# Fitting a nanobody to a charged helical surface of OsmC

How can one binder satisfy both exposed charges and the oily patches between them? That is the problem posed by this site on the osmotically inducible protein OsmC from Desulfovibrio, where helices present arginine and lysine beside aromatic and aliphatic side chains. Charged groups need water or a polar partner, while nonpolar ones favor close, dry packing.

Target sequence: MDNSVLNVTFDGGMRISATIRGFGVHTDQKPEQGGENSAPTPFELFFASLATCAGVFAKRFCDRKGISAEGLSIAVECEFDPDPKKYRAQKITTVITLPPGFPQEYETALVRTVEGCPVKKQVMEPPQFETRLVR

Starting nanobody (VHH) sequence: QVQLAETGGGLVQPGGARTLSCAASESIDDFNDIGWYRQAPGKPRELVAEIIVGSPPIYGDSLKGRFTISRDNAANTVNLQMNNLAPEDTALYYCNAYYWNLFTEGEYWGQGTQVTVSS

Predicted structure:
């Protein structure tokens, strides 16, 4: 893995963007936080990374085993601390809905495969954080 | 450069038993799935048994009840116990391991070990 640099641009108002391998990622805020609700918040992108990683692992599992992913769906549910000052997720649940005819013998393996998502593992084993100023 | 080495093949009398062993050059816990396939002459390769991390073993449809797959973490092997062997079980038995994450992917096969059940 190469070390990665993501450069941030300030697009006006509360709109913040990053470019990743030539792909644009855009964020905004809700009006009550000074934004225009034109894109997900940065925190919502954190959930999106968890959800899409679960999806990739579920899809790869199905492809590897020759199982159709037709009708399979994945949702990520978050329970937040009721104290708004804490602004933190307390529980994040990955919900896999199986289509009719999904082979019963593969159900546990699918769950374990999705649980192996590296984005989720990165949260459970957090990296070191550092902030530096450069003039 | 994962390497898989099968042992335990050979000639077996009908009704006999045999244990195949697959030794891996890396920890068997590092693979998403590891297991046994077989190929009889003129037939497609078919699943015999596999272990998927965190789940019960999965067996090929025609093999239920006669074959048992297990892991031996101390020996770093995946073993296939075969009971009540019949001439239809004559095949080249292959160990297979599969690994995938967001960055890398690999599928590895052993050279195979021949099991021949006399008719």
């Amino acid at each position: 893995m190469d070390n990665s640099v993501l450069n941030v641009t300030f697009d006006g108002g509360m709109r913040i963007s990053a470019t990743i391998r030539g792909f644009g990622v855009h964020t905004d805020q809700k009006p009550e936080q000074g934004g225009e609700n034109s894109a997900p918040t940065p925190f919502e992108l954190f959930f999106a990374s968890l959800a899409t990683c679960a999806g990739v692992f579920a899809k790869r599992f199905c492809d590897r085993k020759g199982i159709s992913a037709e009708g399979l769906s994945i949702a990520v549910e978050c329970e937040f601390d009721p104290d708004p000052k804490k602004y933190r997720a307390q529980k994040i649940t990955t919900v896999i809905t199986l289509p009719p005819g999904f082979p019963q013998e593969y159900e546990t393996a699918l769950v374990r495969t999705v649980e192996g998502c590296p984005v989720k593992k990165q949260v459970m084993e957090p990296p070191q954080f550092e902030t530096r100023l450069v003039r | 450069q994962v390497q898989l080495a099968e042992t335990g093949g050979g000639l077996v009398q009908p009704g006999g038993a045999r244990t195949l062993s697959c030794a891996a050059s890396e920890s068997i816990d590092d693979f998403n799935d590891i297991g046994w396939y077989r190929q009889a002459p003129g037939k497609p390769r078919e699943l015999v048994a596999e272990i998927i991390v965190g789940s019960p073993p999965i067996y090929g449809d025609s093999l239920k009840g006669r074959f048992t797959i297990s892991r031996d973490n101390a020996a770093n092997t995946v073993n296939l116990q075969m009971n009540n062997l019949a001439p239809e079980d004559t095949a080249l038995y292959y160990c297979n391991a599969y690994y995938w994450n967001l960055f890398t992917e690999g599928e590895y096969w052993g050279q195979g070990t021949q099991v021949t059940v006399s008719s």

All structures and outcomes here are computed predictions rather than measurements. Each design is compared with the parent sequence, meaning the best one so far. Changes are always in the binder, and residues are numbered sequentially along each chain, without an antibody numbering scheme.

## The basic helix and its surroundings

In which direction does predicted affinity move with D33E and F103E?

Upward, and both changes are carried forward. Binder E33 keeps the aspartate's salt bridges to target R64 and K65, and its longer chain also packs against R64. Binder position 103 gives up its contact with target M1, and binder N96 loses a hydrogen bond to R64. Extra reach or extra negative charge may suit this basic surface, but neither change is tested alone.

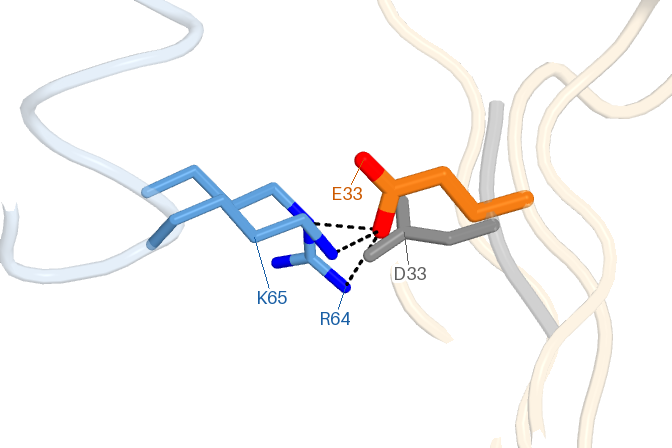
D33E beside target R64 and K65, with the old side chain gray, the new one orange and target residues blue. Each close-up shows one of several predicted models, with close polar atoms joined by dashes; the description keeps to bonds found in a majority of the models.

Is the design with E33W and P56N predicted to outperform the parent sequence?

No, it falls far short. In the parent sequence, E33 pairs with target R64 and K65, and P56 rests against target T108. The variant cannot be placed reliably, so its contacts are unknown. Putting a bulky, neutral indole between positive groups is a plausible cost, though losing the rigid proline could also matter.

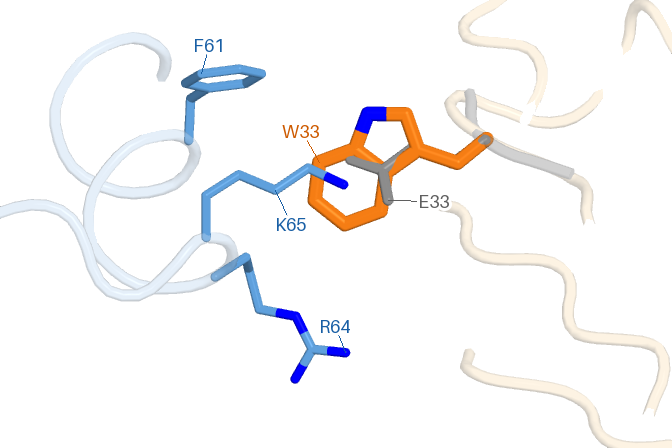
E33W with target F61, R64 and K65.

How do Y98F and E107P affect the modelled bound state?

It is destabilised. Binder F98 still lies against target R64, but P107 only grazes that arginine, where glutamate forms a salt bridge. Other contacts shift: binder N96 regains its bond to R64, W100 trades target V56 for F61 and T113, and binder G54 and L102 lose target R112 and F57, respectively. Proline may be reshaping CDR3, although the missing tyrosine hydroxyl could contribute.

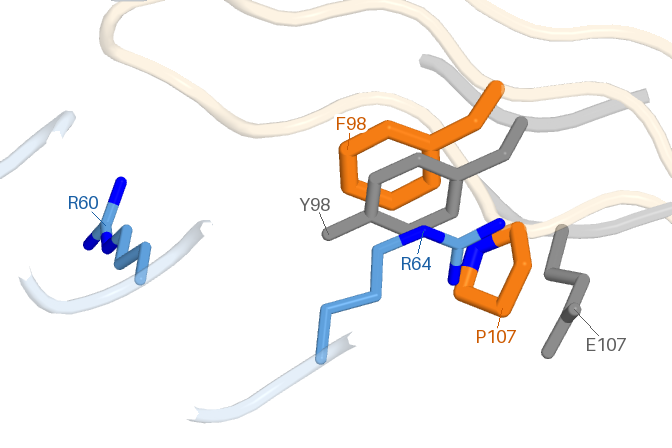
Y98F and E107P near target R60 and R64.

How is the design with L102T and E105R expected to bind, compared with the parent sequence?

Far more weakly, and the prediction settles on no dependable arrangement. Binder L102 normally covers target C53, V56, F57 and P118, while binder E105 pairs with target R60. Threonine offers less nonpolar surface and arginine reverses the charge, so either could be responsible.

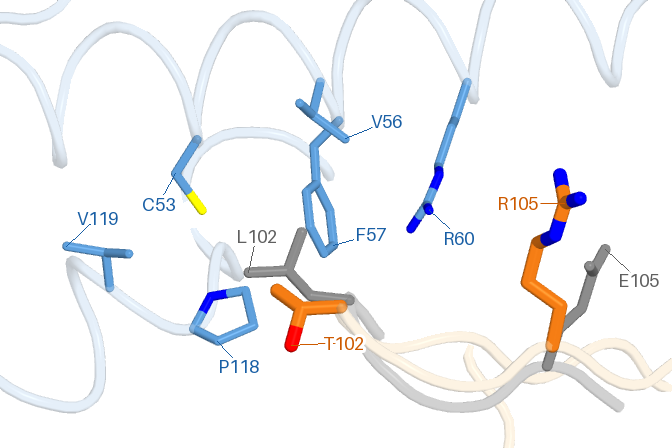
L102T and E105R with target C53, V56, F57, R60 and P118.

## CDR2 and the helix around target A109

What do I52R and E107D do to binding strength?

Predicted strength drops steeply, leaving no trustworthy picture of the new contacts. In the parent sequence, I52 nestles among target F61, Y106 and A109, and E107 pairs with target R64. Aspartate preserves that acidic character, so the likelier problem is a long, charged arginine in a nonpolar niche.

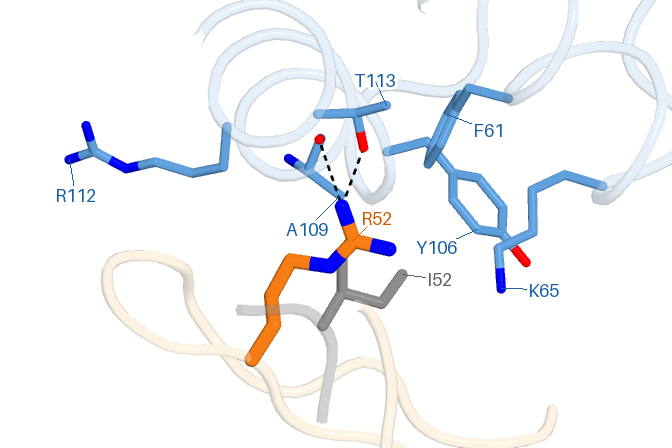
I52R among target F61, K65, Y106 and A109.

Which way does computed affinity move with S55Y and I58V?

Sharply downward. Before the changes, binder S55 touches target T108 and A109, and binder I58 touches target Y106; afterward, the binder's placement is uncertain. Tyrosine may crowd the helix, or valine may be too short to reach its partner.

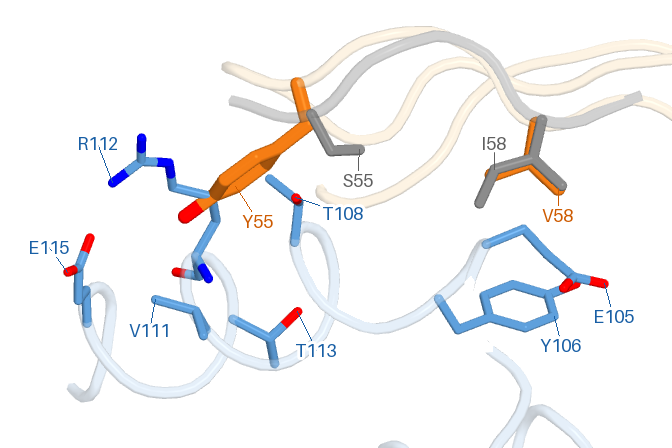
S55Y and I58V, overlaid on the earlier design's pose, near target Y106, T108 and R112.

Does the design with E50L and I58N outperform the parent sequence in predicted binding?

No, it does much worse and has no reliably modelled complex. Leucine cannot reproduce binder E50's salt bridge to target K65 or its hydrogen bond to target Y106. Asparagine also puts a polar amide where binder I58 meets that same tyrosine. Both changes appear to mismatch the local chemistry, but their costs cannot be separated.

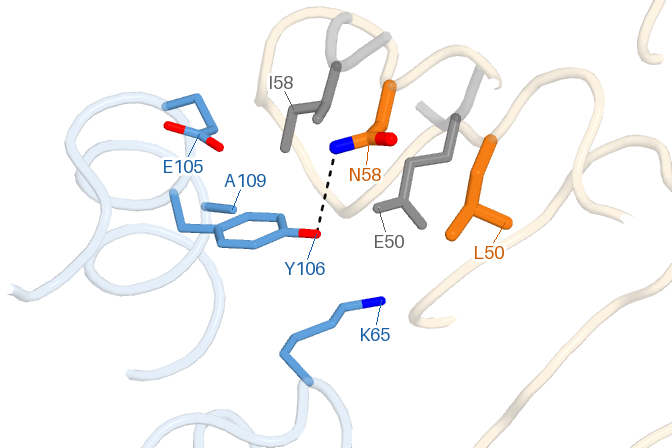
E50L and I58N with target K65, E105, Y106 and A109.

How would you characterise the impact of P56V and P57L on the bound state?

It is predicted to be stabilised, and both changes join the parent sequence. Binder V56 reaches target T108, A109 and R112, whereas proline reaches only T108. Position 57 makes no lasting target contact with either side chain. The gain comes despite lost hydrogen bonds from binder E50 to target Y106 and from binder G54 to target R112, and lost packing of binder S55 against T108. Broader packing by valine or a freer backbone may compensate.

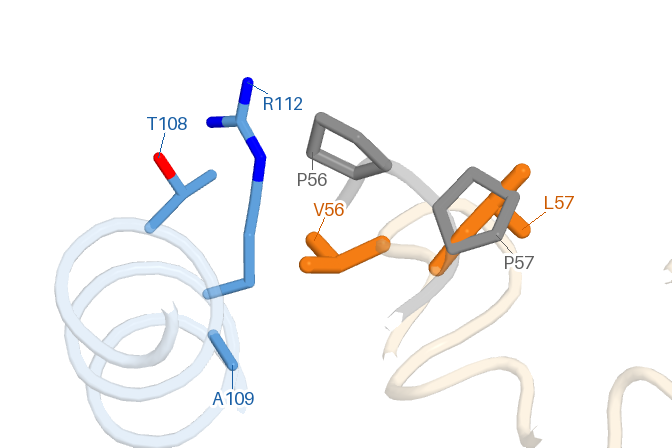
P56V and P57L beside target T108, A109 and R112.

How does the V53A design bind relative to the parent sequence?

It is predicted to bind more tightly, so the change is kept. Both valine and alanine lie against target R112, and the contacts do not explain the gain. A smaller side chain may simply fit more comfortably.

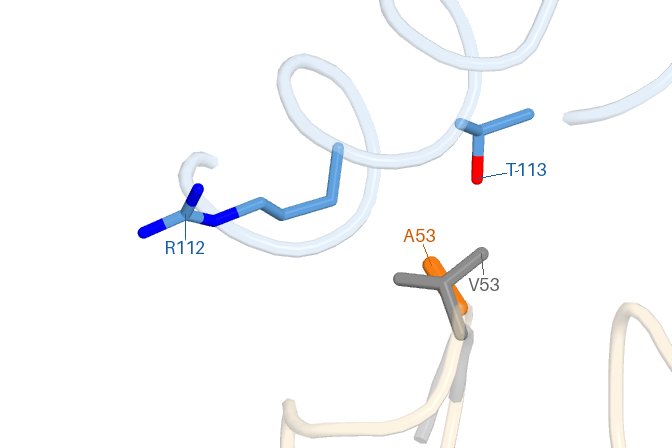
V53A beside target R112 and T113.

What impact do I52V and E107D have on computed binding strength?

It is essentially unaffected, and the parent sequence stays. Binder V52 keeps target A109 but loses F61, while binder D107 maintains the salt bridge to target R64. Shortening these side chains while preserving their chemistry seems to be tolerated.

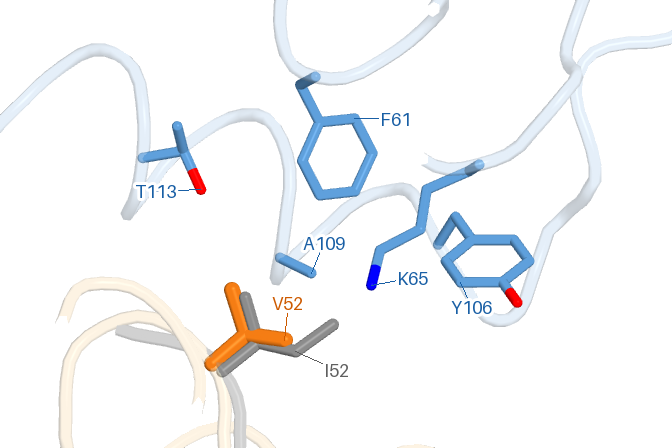
I52V with target F61, Y106 and A109.

## CDR3, the target arginines and the rim

Where does predicted affinity go with E107R?

Downward. A salt bridge to target R64 gives way to neighbouring positive charges, which suggests repulsion. Binder Y98 also loses the hydrogen bond it makes to target R60 in the current parent sequence, and binder W100 slips off target V56.

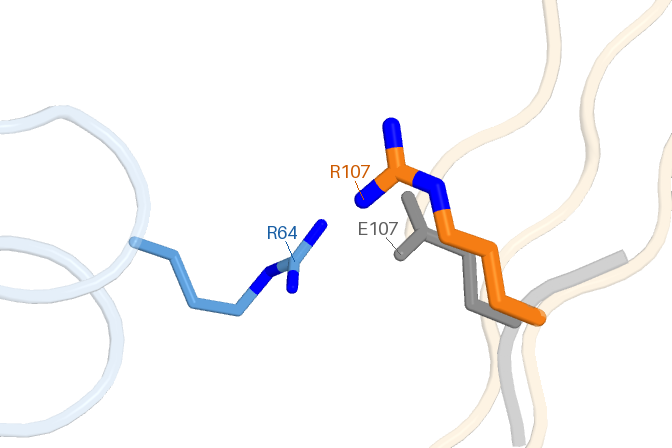
E107R beside target R64.

Is the design with E105D and E107T expected to bind better than the parent sequence?

No, the two are on par, and neither change is kept. Binder D105 retains the salt bridge to target R60, but T107 only brushes target R64. The salt bridge from position 107 therefore looks dispensable, unless E105D masks its loss.

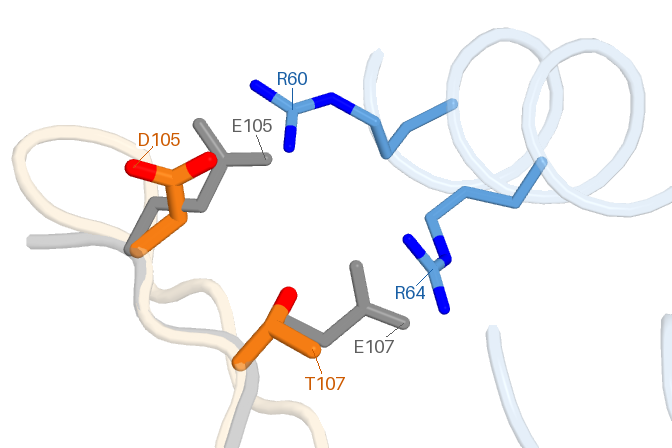
E105D and E107T with target R60 and R64.

What happens to the modelled bound state with Y98L and E103H?

It is destabilised. Binder L98 still meets target R64 but cannot hydrogen bond to R60. Binder E103, which in this parent sequence bonds to the backbone of target M1, becomes a histidine that merely rests against M1. Binder W100 also loses target V56. Either missing hydrogen bond could contribute.

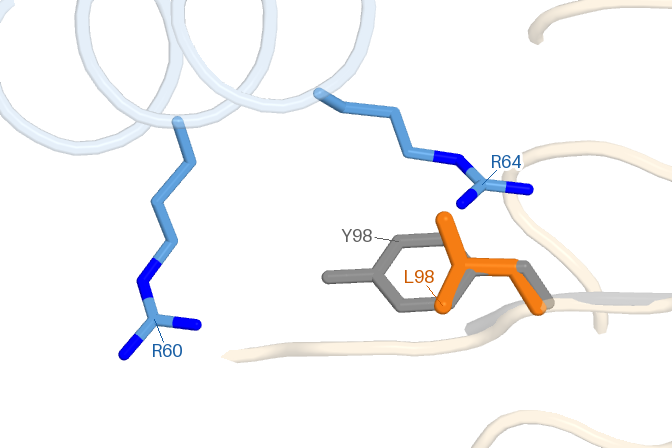
Y98L near target R60 and R64.

How does the design with Y98G and E103V compare with the parent sequence?

It is predicted to bind far more weakly. Binder G98 loses the bond to target R60 and nearly all contact with R64, while V103 touches target M1 without bonding to it. Binder W100 exchanges target V56 for T113, and new contacts from binder N101 to R60 and E107 to R64 do not make up the difference. The steeper fall than with leucine suggests that bulk at 98 matters, though position 103 differs too.

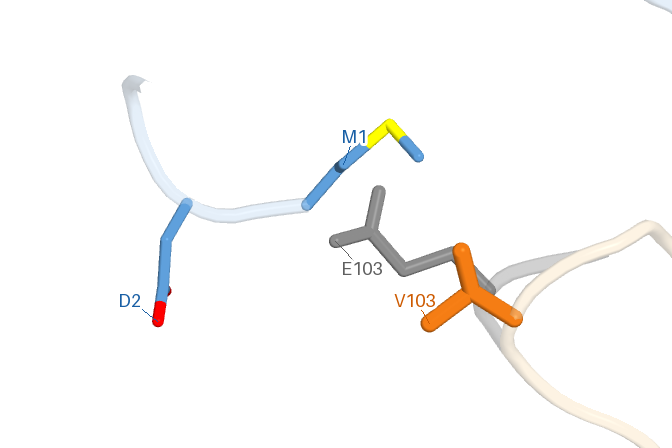
E103V beside target M1 and D2.

What does E107D alone do to predicted binding strength?

It stays about the same, and the change is not adopted. Either acid forms a salt bridge to target R64. This supports I52R as the source of the earlier loss with I52R and E107D, although the parent sequence has since changed.

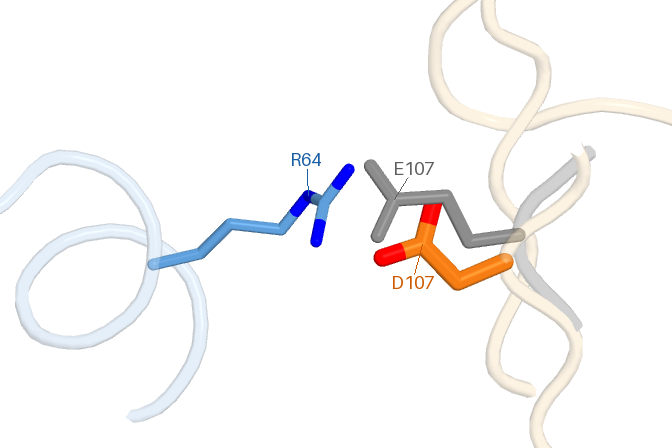
E107D beside target R64.

In which direction do I58F and E103Q move the computed affinity?

Downward. Binder F58 adds target E105 to its contact with Y106, but binder I52 loses target F61. Binder Q103 stays against target M1 without the backbone hydrogen bond. The larger ring may displace CDR2, or the lost bond and charge at 103 may matter more.

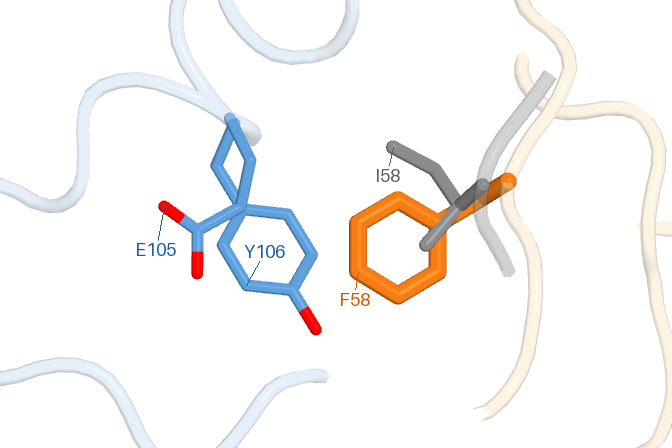
I58F with target E105 and Y106.

## The whole interface

The best design carries D33E, V53A, P56V, P57L and F103E. It is predicted to bind far better than the starting nanobody, with moderate confidence in the modelled interface.

Final sequence: QVQLAETGGGLVQPGGARTLSCAASESIDDFNEIGWYRQAPGKPRELVAEIIAGSVLIYGDSLKGRFTISRDNAANTVNLQMNNLAPEDTALYYCNAYYWNLETEGEYWGQGTQVTVSS

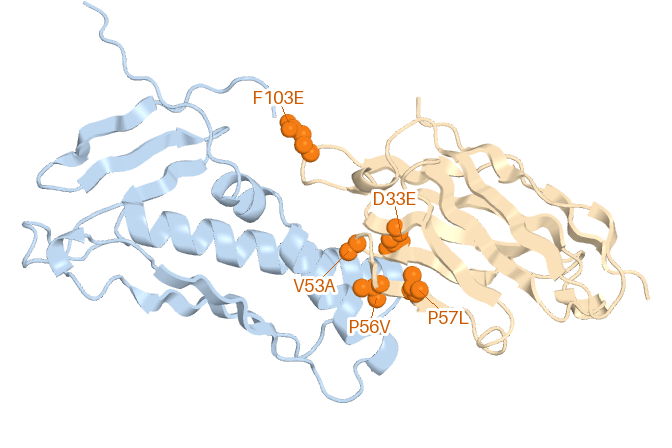
The final complex, with the target pale blue, the binder pale orange and side chains that differ from the start as orange spheres.

The predictions favor acids facing the target's basic helix: binder E33 at R64 and K65, binder E50 at K65, and either acid at binder position 105 opposite R60. Binder position 107 accepts either acid, and threonine alongside E105D. Tyrosine at 98 combines packing with hydrogen bonding, and glutamate at 103 can engage the backbone of target M1.

For the nonpolar patches, they favor binder W100 and L102 over target V56 and F57, although W100 is never varied. CDR2 appears to suit modest aliphatic side chains: isoleucine or valine at 52, alanine at 53, valine at 56 and isoleucine at 58.

The clearest thing to avoid is arginine at binder position 107. With less certainty, because the changes come in pairs, the predictions also disfavor arginine at 52 or 105, large rings at 33, 55 or 58, proline at 107, and removing the acid at 50, the tyrosine at 98 or the leucine at 102.